The target was a cytochrome b5 heme-binding domain-containing protein from Lactobacillaceae: MALNLTKEELKQYDGKDGHKAYVAIDGTIYDLTDIDAWKGGNHHGLTAGNDLSEQILNAPHKKSVLAKLPVVGQLVD

The starting binder was an antibody Fv: VH: QVQLQQSGPGLVKPSQTLSLTCAISGDSVSSYIGAWNWIRQSPSRGLEWLGRIHYVLIEINDYALSVKSRITINPDTSKNQFSLQLNSVTPEDTAVYYCAREGGGDGAGLDIWGQGTLVTVSS VL: DIQMTQSPSSLSASVGDRVTITCRASQTIDDYLAWYQQKPGKAPKLLIYAATSLQSGVPSRFSGSGSGTDFTLTISSLQPEDFATYYCQQDDDLSTFGQGTKVEIK

Structure prediction before any mutation:
Amino acid sequence: MALNLTKEELKQYDGKDGHKAYVAIDGTIYDLTDIDAWKGGNHHGLTAGNDLSEQILNAPHKKSVLAKLPVVGQLVD
Amino acid sequence: QVQLQQSGPGLVKPSQTLSLTCAISGDSVSSYIGAWNWIRQSPSRGLEWLGRIHYVLIEINDYALSVKSRITINPDTSKNQFSLQLNSVTPEDTAVYYCAREGGGDGAGLDIWGQGTLVTVSS
Amino acid sequence: DIQMTQSPSSLSASVGDRVTITCRASQTIDDYLAWYQQKPGKAPKLLIYAATSLQSGVPSRFSGSGSGTDFTLTISSLQPEDFATYYCQQDDDLSTFGQGTKVEIK
């Protein structure tokens, strides 16, 4: 089930060189690997392997977008 | 300051495709914090939301159910624009068409609007 | 599809009056509600977003209240420039507008 990653462990999931693409948002880790928009680990200046909570804090429709994404686990200390 | 400038023909024949373009200055169509909407207004139906595109983590197009089978909204990042295409139009599609930017945050409204384009569908 | 019903459809008022316009949603939309002002020949102008938040540059005589299904726009002291048509918009999912409320001079 749930995978618990630190910020340092999350960095390896950068969507590059065949790696999975993960992001953390508000403590939850999402898998973006199979999403075409995230091929190469980049999406409009956002990068996989990172906590993106602050960068998307004020994005429109955030809740409905996150509901469409696969959850991997939780970001931990 | 953000501005939206609309362009496109004001007369379209029935069964053809209505095409409009909204040029953005002062912001980017590819911004991950923006959402880009099309709305129309007619005396008989009032304000009618048609659809939007947005880029929060994934690229999403949302379309009103009444037009979903006929509508396409596309970005053009090289021109910093987004477009509306509405297929198979009838006189009931006659309206003033607006593009609008949706502001940031949940529950944000449409804070910047284009000038409006009257499109008449007539033979 | 979420229907938005505004009341009243029109009203007449004098400068200085307190004006109240309501919107009712056919199902809960939490606070995903915006209010717009529109004058003839112009695009709508955002007044209130998230049910209660005043848009930058909008006079403080405008206020919004409510959550869930029942929402209110209040103009505390009507000014000459406030004679216009007002619309609500829900944006909980696929967006819809109310039919509008015309505010006319008495």

Binder residues carry the prefix H: (heavy chain) or L: (light chain) and are numbered sequentially along each chain; target residues have no prefix. The site comprised a nonpolar patch including Ile25, Ile56 and Val65, the loop bearing His43 and His44, and the stretch from Asn58 to Lys63. All structures and binding outcomes were computational estimates, and none was measured.

## Design 1

H:Arg52His changed a CDR-H2 residue that packed against and hydrogen-bonded to His61. Carrying it, the binder was predicted to attach far more firmly, and this became the working design. The histidine still lay against His61, without the hydrogen bond in this model, while H:Glu102 reached Pro60 and H:Gly104 formed a backbone hydrogen bond with Asn58. The shorter side chain may have let CDR-H3 settle closer.

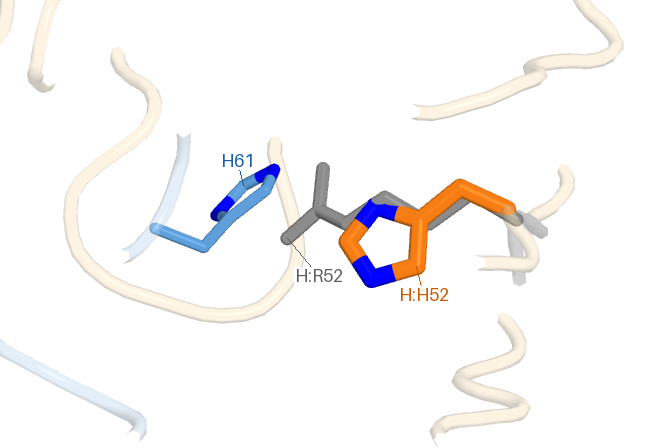
H:Arg52His beside His61, with the old side chain gray, the new one orange and target residues blue. In every panel, a dashed line is a polar contact in that particular model; some don't hold up in repeat predictions, and the text doesn't count them.

## Design 2

H:Ile33Phe replaced a CDR-H1 residue resting on Ala59. Modelled binding got much worse, and isoleucine stayed. The phenylalanine only grazed Pro60, and the bond between H:Gly104 and Asn58 disappeared, suggesting that the ring fitted poorly and disturbed its neighbours.

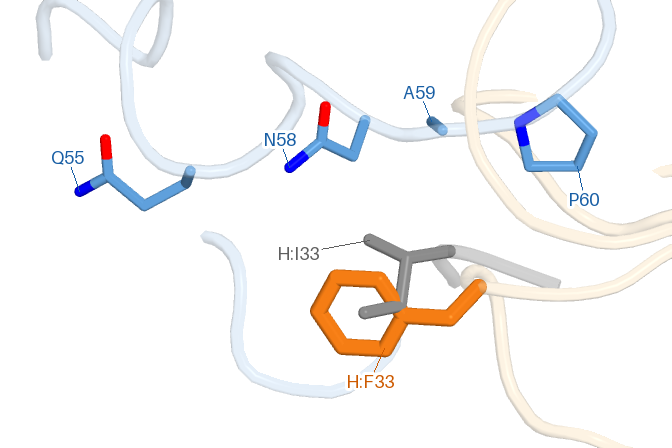
H:Ile33Phe with Gln55, Asn58, Ala59 and Pro60.

## Design 3

H:Glu59Asp shortened an acidic CDR-H2 side chain that lay against Ala37. In silico, affinity improved over the working design, and the mutation was carried forward. Aspartate made only glancing contact with Ala37, His43 and His44. No new interaction explained the gain, although a shorter side chain may have been easier to accommodate.

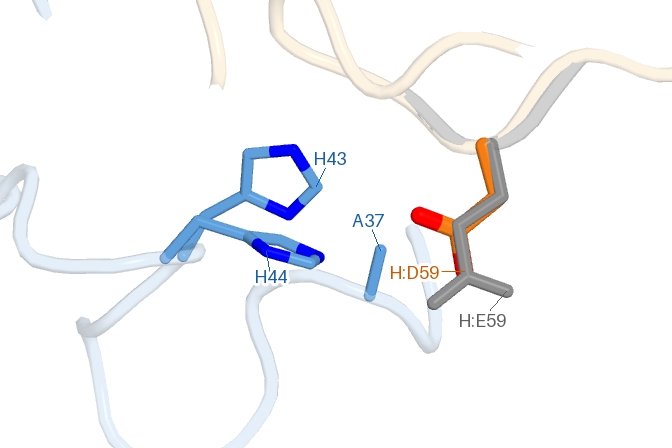
H:Glu59Asp with Ala37, His43 and His44.

## Design 4

H:Ile33Phe was tried again, now alongside H:Asp59, with the isoleucine still resting on Ala59. The variant was predicted to bind worse and was dropped. The ring barely reached Ala59 and Pro60, the H:Gly104 bond to Asn58 was again lost, and a salt bridge between L:Asp30 and Lys63 broke. Both backgrounds thus favored the smaller, branched residue.

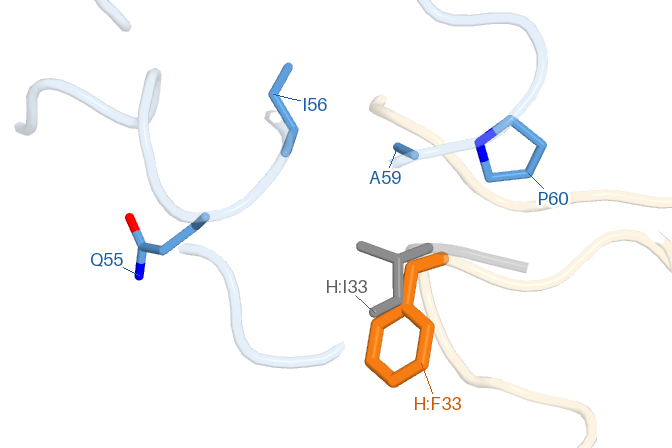
H:Ile33Phe with Gln55, Ile56, Ala59 and Pro60.

## Design 5

H:His52Tyr exchanged the ring lying against His61 for a larger one. With it, the binder was expected to hold far less firmly, so histidine remained. Tyrosine kept the same contact, leaving the decline unexplained. Since arginine had also fared worse, the position probably suited a compact side chain.

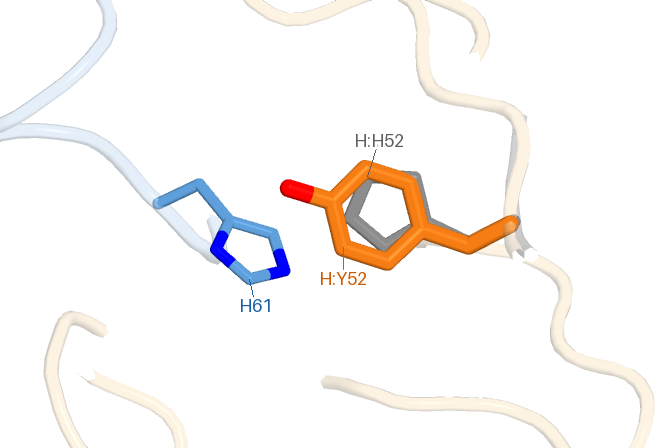
H:His52Tyr beside His61.

## Design 6

H:Leu57Gly + L:Tyr32Pro altered both chains. The CDR-H2 leucine nestled among Ile25, Ile56, Val65 and Leu66, with its backbone hydrogen-bonded to Trp38, while the CDR-L1 tyrosine lay against Lys63. Predicted binding deteriorated sharply, and the pair was discarded. The variant could not be placed reliably on the target. Lost nonpolar packing or altered loop shape could have been responsible, but the two mutations' effects were inseparable.

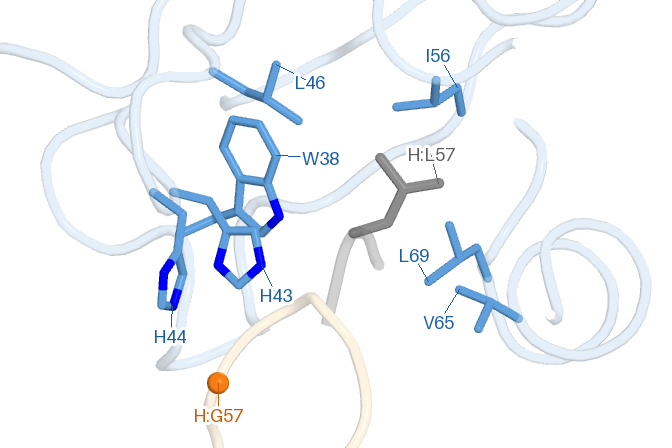
H:Leu57Gly laid onto the earlier design's pose, with Trp38, Ile56, Val65 and nearby target residues.

## Design 7

H:Gly34Tyr + H:Gly104Lys replaced a CDR-H1 glycine that skimmed Pro60 and the CDR-H3 glycine bonded to the backbone of Asn58. Computed affinity rose, and both mutations entered the working design. Tyrosine only brushed Pro60, and lysine brushed Asn58 without the former bond. Replacing glycines may have stiffened the loops, but the contacts offered no explanation and neither mutation could be credited alone.

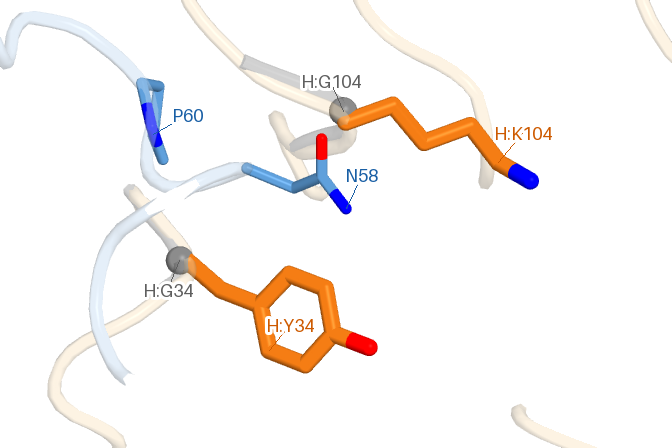
H:Gly34Tyr + H:Gly104Lys with Asn58 and Pro60.

## Design 8

H:Leu57Asp put an acid in place of the leucine seated among Ile25, Ile56, Val65 and Leu66. This variant was set aside, its predicted binding far weaker. No dependable binding arrangement emerged. Burying a carboxylate among nonpolar groups is costly, and both designs lacking the leucine were consistent with its serving as a hydrophobic anchor.

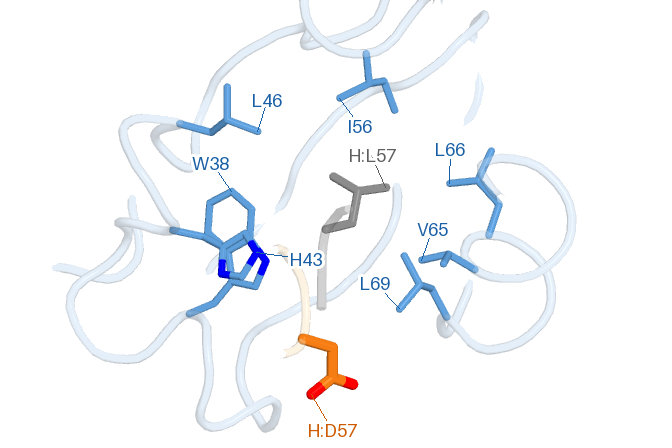
H:Leu57Asp laid onto the earlier design's pose, with Trp38, Ile56, Val65, Leu66 and nearby target residues.

## Design 9

H:His54Leu changed another CDR-H2 histidine that packed on His61. The binder was predicted to attach less firmly, and histidine was retained. Leucine still met His61, but H:Leu57 traded Leu66 for Leu69 and H:Ile33 left Ala59. A flat, polar ring may have positioned the loop better than a branched aliphatic group.

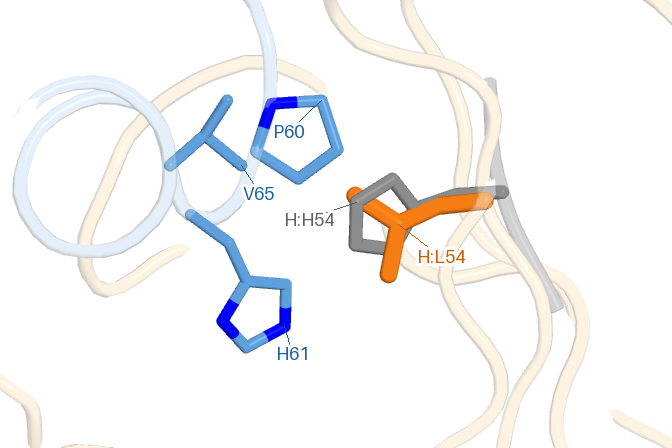
H:His54Leu with Pro60, His61 and Val65.

## Design 10

L:Ser95Thr added a methyl group to a CDR-L3 residue with no persistent target contact. Modelled binding got worse, and serine stayed. Threonine made no persistent contact either, so any effect was presumably indirect.

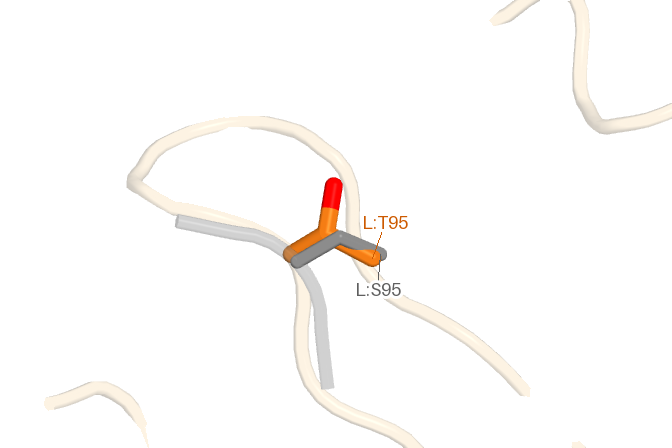
L:Ser95Thr, with no target residue close enough to be drawn.

## Design 11

H:Asp59Glu restored the original residue where aspartate skirted Ala37, His43 and His44. In silico, affinity declined relative to the working design, which kept aspartate. Glutamate regained the packing on Ala37, while L:Tyr32 lost Lys63. As in Design 3, the shorter acid was preferred despite touching the target more lightly.

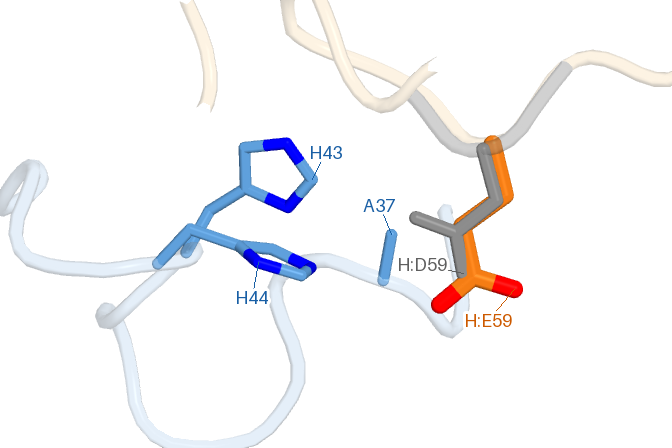
H:Asp59Glu with Ala37, His43 and His44.

## Design 12

H:Ile60Phe enlarged a CDR-H2 residue that only just reached Lys68. The variant was expected to bind much worse and was dropped. The ring packed against Lys68, but H:Leu57 lost Leu66, suggesting that added bulk at the rim shifted the anchor.

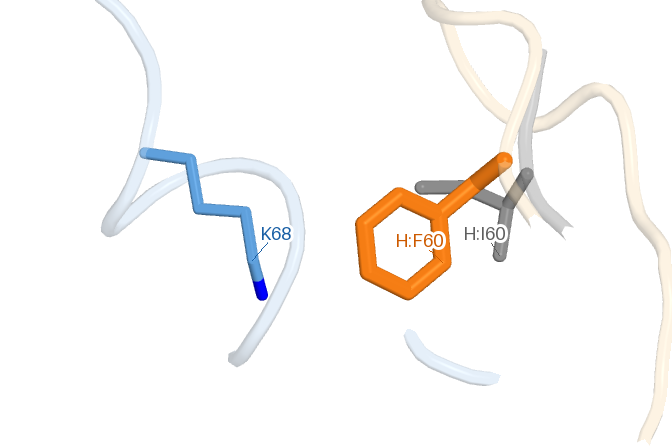
H:Ile60Phe beside Lys68.

## Design 13

H:Ile60Tyr placed a hydroxyl-bearing ring at the same lightly touching position beside Lys68. The binder's predicted hold was far weaker, and isoleucine remained. Again the ring met Lys68 and H:Leu57 parted from Leu66, pointing to size as the shared difficulty.

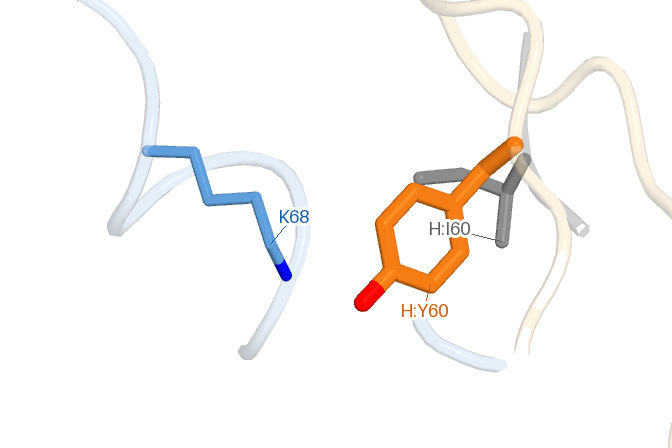
H:Ile60Tyr beside Lys68.

## Design 14

H:Asp59Thr removed the charge at the edge of Ala37, His43 and His44. Computed binding worsened, so aspartate was kept. Threonine grazed Ala37 and His43, and L:Tyr32 lost Lys63, as it had with glutamate. The position seemed to favor both shortness and negative charge, although no direct bond showed why.

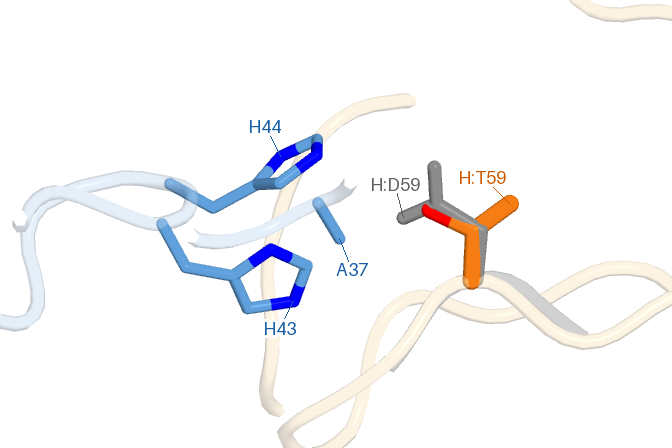
H:Asp59Thr with Ala37, His43 and His44.

## Design 15

H:Tyr55Gly + H:Asp106Thr changed two loops. The CDR-H2 tyrosine packed on His44 and bonded to His43 through its backbone; the CDR-H3 aspartate lay against His61 and Lys62 and hydrogen-bonded to the backbone from His61 to Lys63. Predicted affinity fell steeply, and neither mutation was kept. Glycine made backbone bonds to His43 and His44 but had no ring to pack, while threonine merely brushed His61 and Lys62. Either loss could have driven the decline.

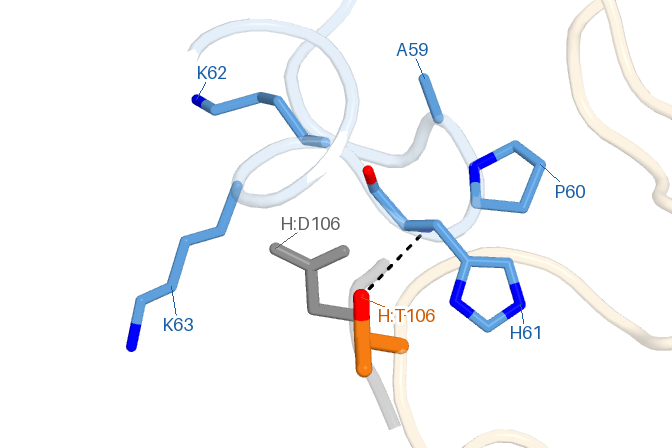
H:Asp106Thr with the target stretch from Ala59 to Lys63.

## Design 16

H:Val56Asp introduced a charge where CDR-H2 rested on Ala59. The variant was modelled as binding far worse and was discarded. The new residue met Val65 and made a backbone bond to His43, but H:Ser30 lost its bond to His44 and H:Tyr32 left Gln55 and Ile56. A carboxylate on this nonpolar surface probably displaced the neighbouring CDR-H1.

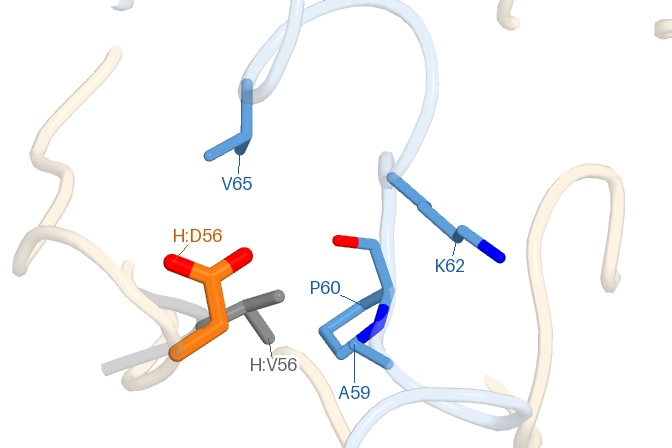
H:Val56Asp with Ala59, Pro60, Lys62 and Val65.

## The final design

Design 7 was the best overall, carrying H:Gly34Tyr + H:Arg52His + H:Glu59Asp + H:Gly104Lys. It was predicted to bind far better than the start, through a confidently modelled interface in which H:His52 both packed against and hydrogen-bonded to His61.

Its sequence was: VH: QVQLQQSGPGLVKPSQTLSLTCAISGDSVSSYIYAWNWIRQSPSRGLEWLGHIHYVLIDINDYALSVKSRITINPDTSKNQFSLQLNSVTPEDTAVYYCAREGKGDGAGLDIWGQGTLVTVSS VL: DIQMTQSPSSLSASVGDRVTITCRASQTIDDYLAWYQQKPGKAPKLLIYAATSLQSGVPSRFSGSGSGTDFTLTISSLQPEDFATYYCQQDDDLSTFGQGTKVEIK

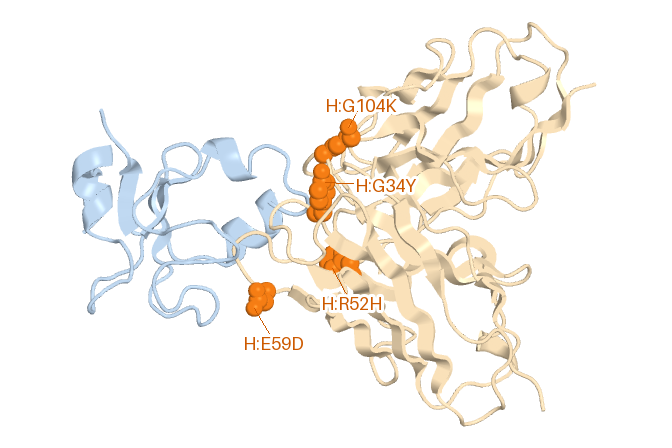
The final complex, with the target pale blue, the binder pale orange and side chains differing from the start as orange spheres.

The predictions favored a hydrophobic anchor at H:Leu57, seated among Ile25, Ile56, Val65 and Leu66, with branched nonpolar residues at H:Ile33 and H:Val56 covering Ala59. Around His61 they preferred compact, polar rings at H:His52 and H:His54, and at the rim the short acid H:Asp59. The final model also featured H:Tyr55 against His44, H:Asp106 bonding to the backbone from His61 to Lys63, and L:Tyr32 and L:Asp30 engaging Lys63, although none of these was tested alone.

The predictions disfavored acids at heavy-chain positions 56 and 57, and large aromatic rings at 33, 52 and 60. For this target, they favored side chains that preserved the fit of the central loops over those that added contact at the edge.